The target is a SinR family protein.

Target sequence: MNTILIGYDLNKKGQNYETLISEIKKLGTWWHCLDSTWLIKSNATPVSILEKLKQFIDSNDELFITQIYNNSAWIGFNKECSDWLRQNL

Starting nanobody sequence, numbered sequentially like the target: QVQLVESGGGLVQAGGSLRLSCAASGFTFSDDAMHWYRQAPGKEREWVAAINSSGSRTHYADSVKGRFTISRDNAKNTVYLQMNSLKPEDTAVYYCNVVVDINKFEAGDYWGQGTQVTVSA

Predicted complex (target, then binder):
Amino acid sequence: MNTILIGYDLNKKGQNYETLISEIKKLGTWWHCLDSTWLIKSNATPVSILEKLKQFIDSNDELFITQIYNNSAWIGFNKECSDWLRQNL
Amino acid sequence: QVQLVESGGGLVQAGGSLRLSCAASGFTFSDDAMHWYRQAPGKEREWVAAINSSGSRTHYADSVKGRFTISRDNAKNTVYLQMNSLKPEDTAVYYCNVVVDINKFEAGDYWGQGTQVTVSA
Repeated sequence: MNTILIGYDLNKKGQNYETLISEIKKLGTWWHCLDSTWLIKSNATPVSILEKLKQFIDSNDELFITQIYNNSAWIGFNKECSDWLRQNL
Repeated sequence: QVQLVESGGGLVQAGGSLRLSCAASGFTFSDDAMHWYRQAPGKEREWVAAINSSGSRTHYADSVKGRFTISRDNAKNTVYLQMNSLKPEDTAVYYCNVVVDINKFEAGDYWGQGTQVTVSA
């Protein structure tokens, strides 16, 4: 099970990205303690994830997907968010 | 317990129309986006349409754009799929689908039993 980072910049103002969010949540257990960044536990490849998610964004939106490995650092998260990172990174 | 029950499928001639319904219970329907998928014999399940919780934003697969319309009635806990200008390649079992949070880090992915749509030439 790999750790996948999904980052986006959604350029429409408003809160109508629920369909994108529902598809991200289907990928696996997830961490969403940053506004525009998700970490997902999944065996799916970044390319296959992009092909699925691009159907739920507009031409002005940006989406970045990469596998990440350990050697991480963080600051400022609450206990729940930090514990997830310690356990899964 | 989350339940999704589709209805409205049937046999129709090409060029005809059908309206599918999906009755939802066991979660706060007005909080969640809803999806329609379909699966033709011998093929993988494919996404068809999506609608956000308020109904203000919709998305469609290219194969159905301009022919299908997704809508919802939050007072009746029901999502709809209006299918116009039907083609034989639209023949499939149609499923509604919702993702509902279980906890802060995971969600359940729930599916109905499906309703058969058959489009004859």

All structures and changes in binding described here came from computation, and none was measured.

## Variant 1: H35V/D109P

With H35V/D109P, predicted binding was far weaker. In the starting nanobody, H35 in CDR1 hydrogen-bonded to target S22 and lay against E23, while D109 in CDR3 rested on target K26. The variant could not be placed reliably on the target. Valine cannot make that hydrogen bond and proline restricts the backbone, so either could have been responsible.

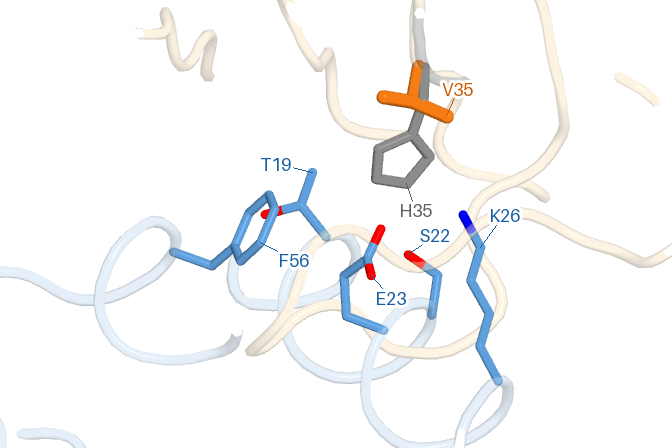
H35V superimposed on the parent's pose near target T19, S22 and E23, with the old side chain gray, the new one orange and target residues blue. These views use one predicted model apiece and draw its polar contacts as dashes; the text counts only contacts that most of the models share.

## Variant 2: R57K/K104R

R57K/K104R left predicted affinity about the same. In CDR2, R57 had bonded to the target's N16 backbone and formed a salt bridge with D58; lysine hydrogen-bonded to target Q15 instead. In CDR3, R104 preserved the salt bridge to target E80 and added a backbone hydrogen bond to W30. Both mutations conserved positive charge, which may explain the tolerance.

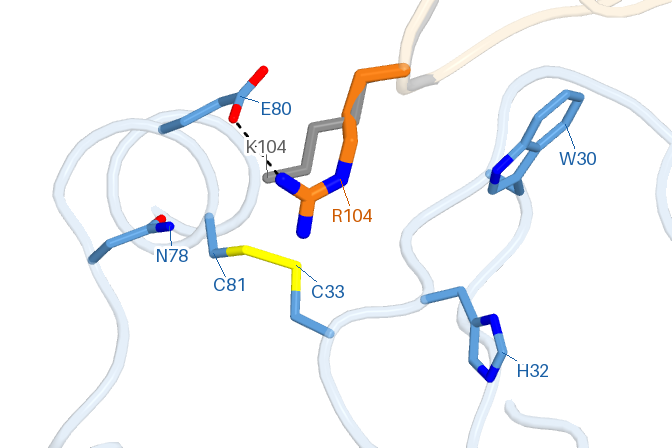
K104R beside target W30, H32 and E80.

## Variant 3: I51K/K104R

I51K/K104R ranked level with the parent sequence. CDR2 position 51 only grazed target T19, whether isoleucine or lysine. R104 again engaged target E80 and W30, and binder N52 gained a hydrogen bond to the target's Q15 backbone, without a net benefit.

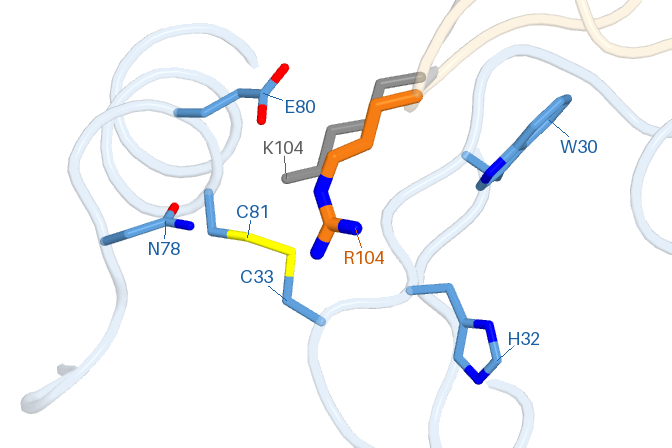
K104R with target W30, C33 and E80.

## Variant 4: R57N/A107D

Predicted affinity fell sharply with R57N/A107D, and no dependable pose emerged. Asparagine lacks the length and charge with which R57 had reached target N16 and D58. In CDR3, aspartate put a charge where A107 had lightly touched target K25 and W30. Either change might have unsettled the interface.

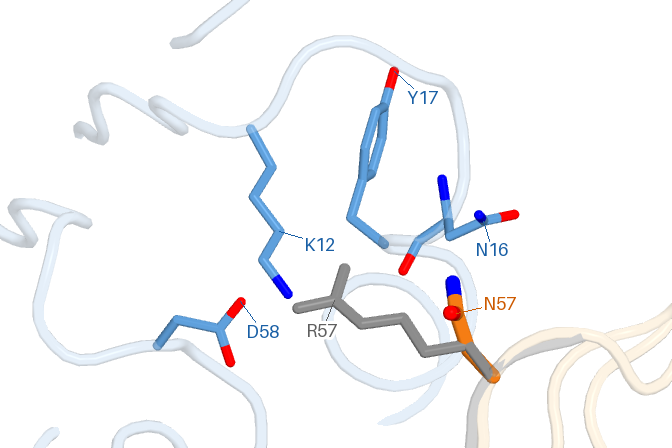
R57N superimposed on the parent's pose near target N16 and D58.

## Variant 5: S53A/D109N

S53A/D109N made no appreciable difference to predicted binding. At CDR2 position 53, alanine lost the side-chain hydrogen bond to target E18 but kept the backbone one. N109 made only faint contact with target K26. Neither the serine hydroxyl nor the aspartate charge appeared essential here.

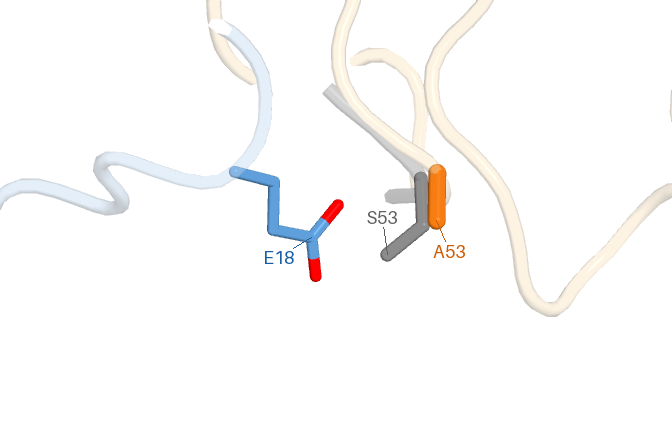
S53A beside target E18.

## Variant 6: N103H/E106S

The ranking held steady with N103H/E106S, both in CDR3. N103 had only brushed target W30, and histidine found no lasting contact. Serine gave up the packing of E106 against target T29 and just reached W30. These contacts seemed peripheral, and the starting design remained the parent sequence.

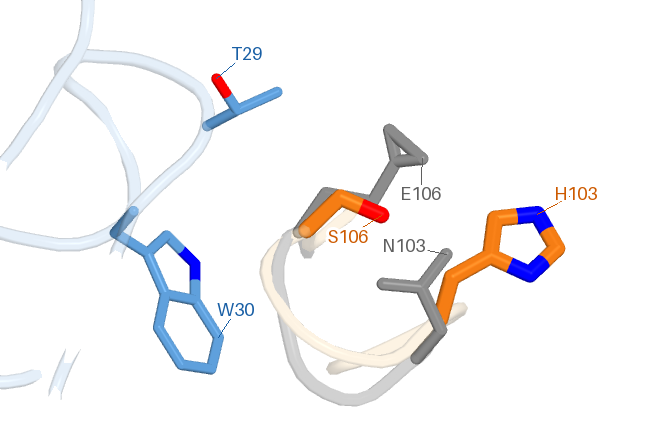
N103H and E106S near target T29 and W30.

## Variant 7: R57K/F105L

R57K/F105L was expected to reduce affinity greatly, and gave no reliable pose. F105 in CDR3 had nestled against target W31, E80 and W84, with a backbone-to-backbone hydrogen bond to W30. Since R57K had been tolerated in variant 2, suspicion fell on F105L: leucine is hydrophobic but offers the tryptophans no flat aromatic face.

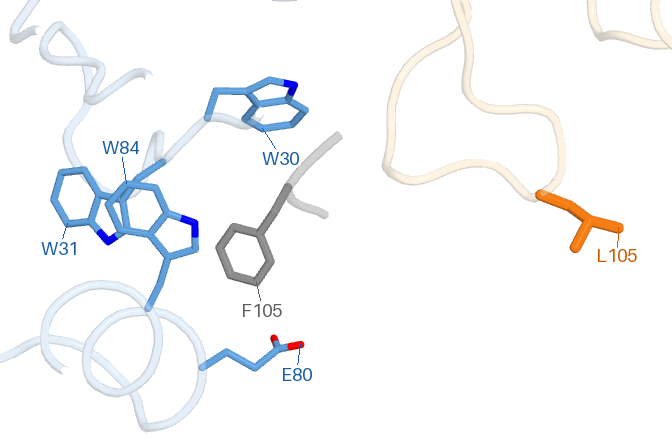
F105L superimposed on the parent's pose among target W30, W31, E80 and W84.

## Variant 8: K104R/A107S

Predicted affinity rose with K104R/A107S. S107 turned alanine's marginal contact into a hydrogen bond with target W30. R104 formed no salt bridge this time, only skimming target W30, H32, C33, E80 and C81. Because both earlier K104R variants had ranked level, the small hydrogen-bonding serine was the likelier contributor, though it was not tested alone. This variant became the parent sequence.

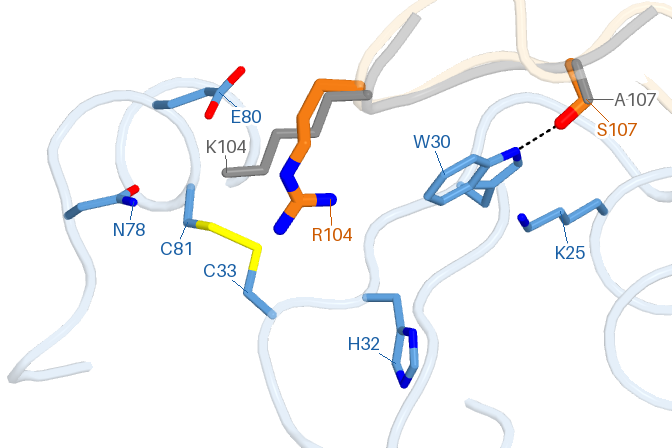
K104R and A107S near target K25, W30 and E80.

## Variant 9: I51L/D101M

I51L/D101M ranked lower than the new parent sequence. Leucine stayed at the fringe of target T19. In CDR3, M101 exchanged aspartate's salt bridge to target K25 for packing against W30, and binder R57 lost its contact with target Q15. Hydrophobic contact apparently did not make up for the charge pair.

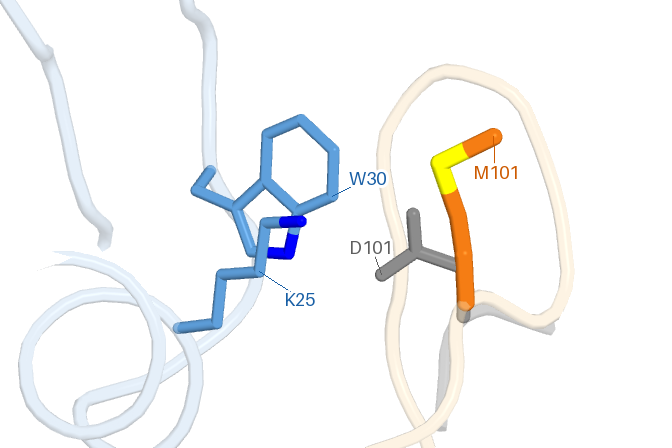
D101M beside target K25 and W30.

## Variant 10: F105V/E106D

F105V/E106D ranked far worse, with no trustworthy placement on the target. Valine is much smaller than the phenylalanine that had lain against target W31 and W84, and aspartate shortened the side chain touching T29. Position 106 had already accepted serine, so the missing ring was the more probable cause.

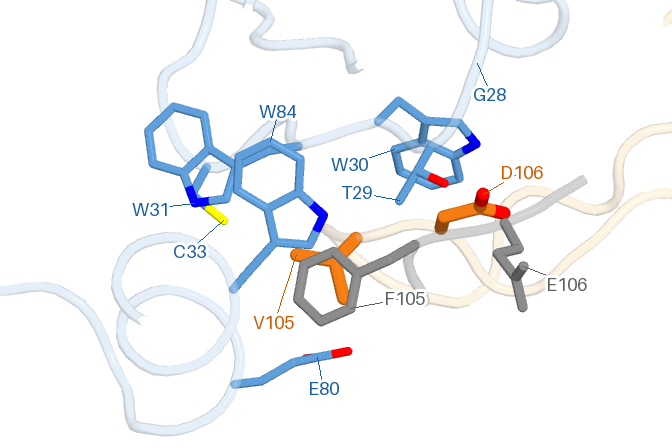
F105V and E106D near target T29, W30, W31 and W84.

## Variant 11: N103V/F105L

Predicted binding was weaker with N103V/F105L. V103 made no persistent contact. L105 sat against target W30, W31, C33, E80 and W84, but the backbone hydrogen bond to W30 was gone. Binder E106 and D109 also lost their packing on target T29 and K26, although binder H59 and S107 gained contacts. Leucine could evidently occupy the site, but seemed to anchor CDR3 less well.

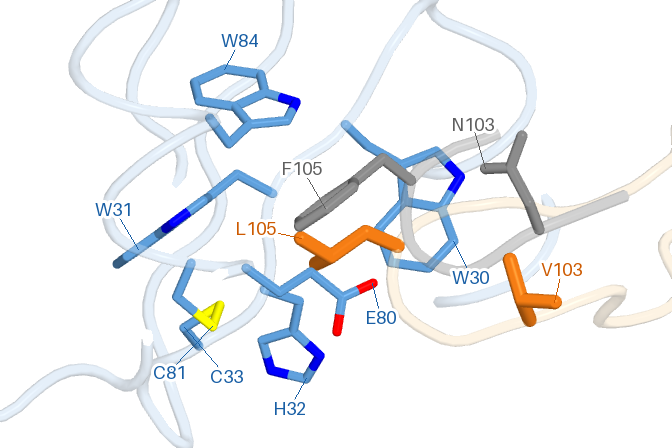
N103V and F105L with target W30, W31, C33, E80 and W84.

## Variant 12: N52D/D101L

N52D/D101L was expected to reduce affinity. In CDR2, D52 hydrogen-bonded to target N16 but brought a negative charge close to E18, and binder A33 lost its contact with that glutamate. L101, like methionine before it, lay against target W30 without pairing with K25. Both repulsion and the lost salt bridge could have contributed.

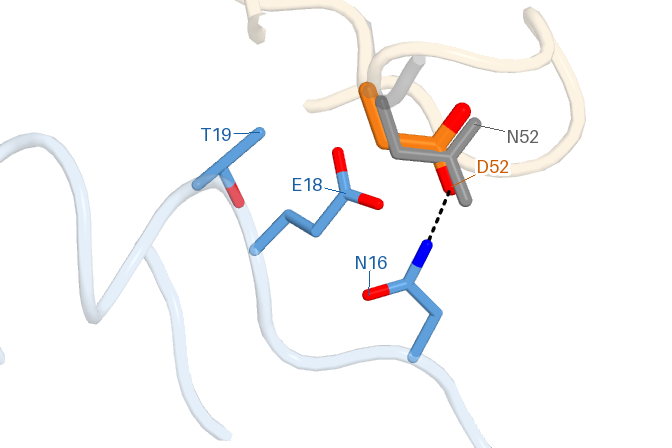
N52D near target N16, E18 and T19.

## Variant 13: D101S/R104E

Predicted affinity fell with D101S/R104E. S101 still reached target K25, but through a hydrogen bond in place of a salt bridge. E104 set a negative charge next to target E80, where the parent sequence had a positive one. Each mutation plausibly worsened the charge match.

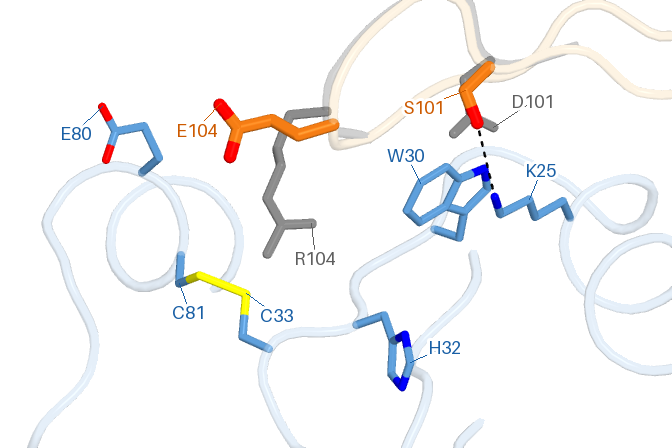
D101S and R104E near target K25, W30 and E80.

## Variant 14: D101E/R104E

D101E/R104E ranked worse than the parent sequence. E101 retained the salt bridge to target K25 and also leaned on W30, while E104 again sat close to target E80. With the charge pair at 101 intact, repulsion at 104 was the most natural explanation.

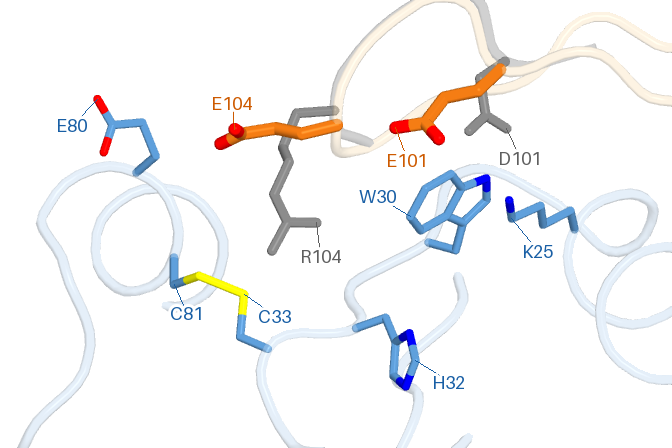
D101E and R104E with target K25, W30 and E80.

## Variant 15: N97D/E106S

Predicted binding was stronger with N97D/E106S. In CDR3, D97 converted a hydrogen bond with target K26 into a salt bridge, while S106 touched target T29 and W30 only lightly. Binder H59 gained a hydrogen bond to the target's Q55 backbone. The pair shifted a negative charge toward a target lysine, but the two effects could not be separated. Both mutations passed into the parent sequence.

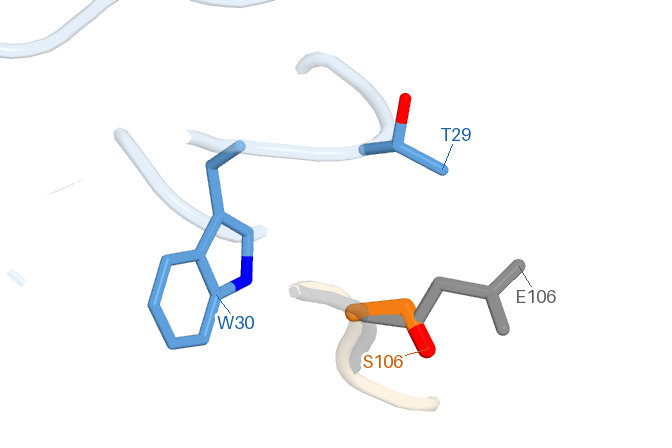
E106S beside target T29 and W30.

## Variant 16: S53A/D97N

S53A/D97N was expected to enhance affinity further. A53 no longer held target E18, and the restored N97 went back to hydrogen-bonding with target K26. Binder H35 switched from target E23 to T19, binder A33 left T19, and framework W47 gained contact with target N16.

Losing contacts at both mutated positions did not itself explain the gain. Releasing E18 may have let this side of the nanobody settle differently, although S53A had brought no gain in variant 5. The salt bridge at 97 appeared dispensable, and this variant became the parent sequence.

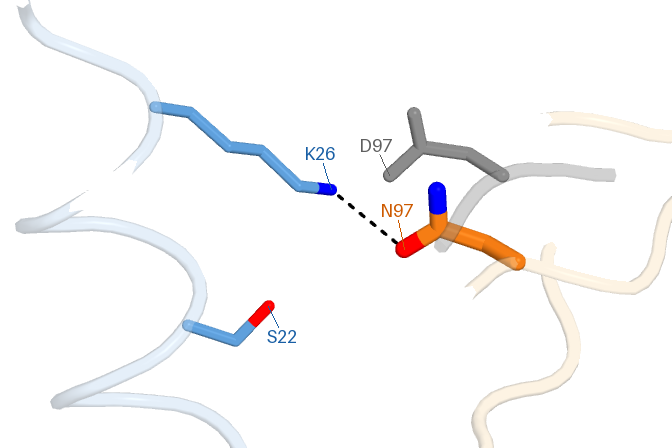
D97N near target S22 and K26.

## Variant 17: A53S/G108K

A53S/G108K ranked lower. S53 recovered both hydrogen bonds to target E18, while CDR3 position 108 stayed clear of the target. Binder H35 returned from target T19 to E23, and W47 from target N16 to Q55. This reversal supported a link between position 53 and the pose, but replacing a flexible glycine could also have hurt. The parent sequence was retained.

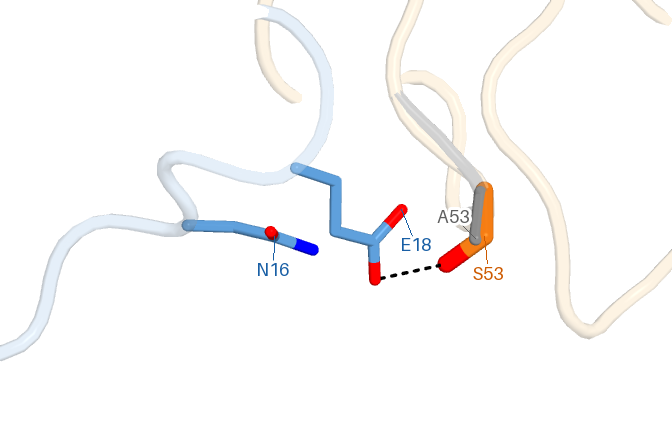
A53S near target N16 and E18, with the parent superimposed on the new pose.

## The resulting design

Variant 16 was the best overall, differing from the start by S53A/K104R/E106S/A107S. It ranked far higher than the starting nanobody and had a confidently predicted interface.

Final sequence: QVQLVESGGGLVQAGGSLRLSCAASGFTFSDDAMHWYRQAPGKEREWVAAINASGSRTHYADSVKGRFTISRDNAKNTVYLQMNSLKPEDTAVYYCNVVVDINRFSSGDYWGQGTQVTVSA

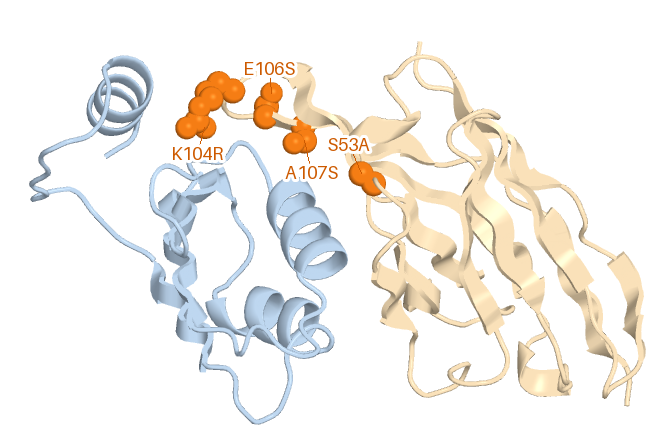
The final complex, with the target pale blue, the binder pale orange and side chains that differ from the start as orange spheres.

## What the predictions favor

In CDR3, the predictions favored phenylalanine at 105, set against target W30, W31, E80 and W84 with its backbone bonded to W30. Around it, they favored a small hydrogen-bonding residue at 107 for target W30, an acidic residue at 101 for target K25 and a basic one at 104 for target E80. Binder Y37, N97, V99 and D109 surrounded target K26, with either asparagine or aspartate workable at 97. Positions 103 and 106 appeared more forgiving.

On the other side, the best model had binder H35 hydrogen-bonded to target T19 and W47 against target N16, T19 and F56. Target E18 was met by binder R57 and H59, with a neutral N52 alongside and alanine at 53. A long, positive side chain seemed the safest choice at 57.

The predictions argued against smaller aliphatic residues at 105, loss of the charge at 101, and acidic residues at 52 or 104, next to target glutamates. H35V/D109P and R57N/A107D were also combinations to avoid, although the responsible mutation in each remained unknown.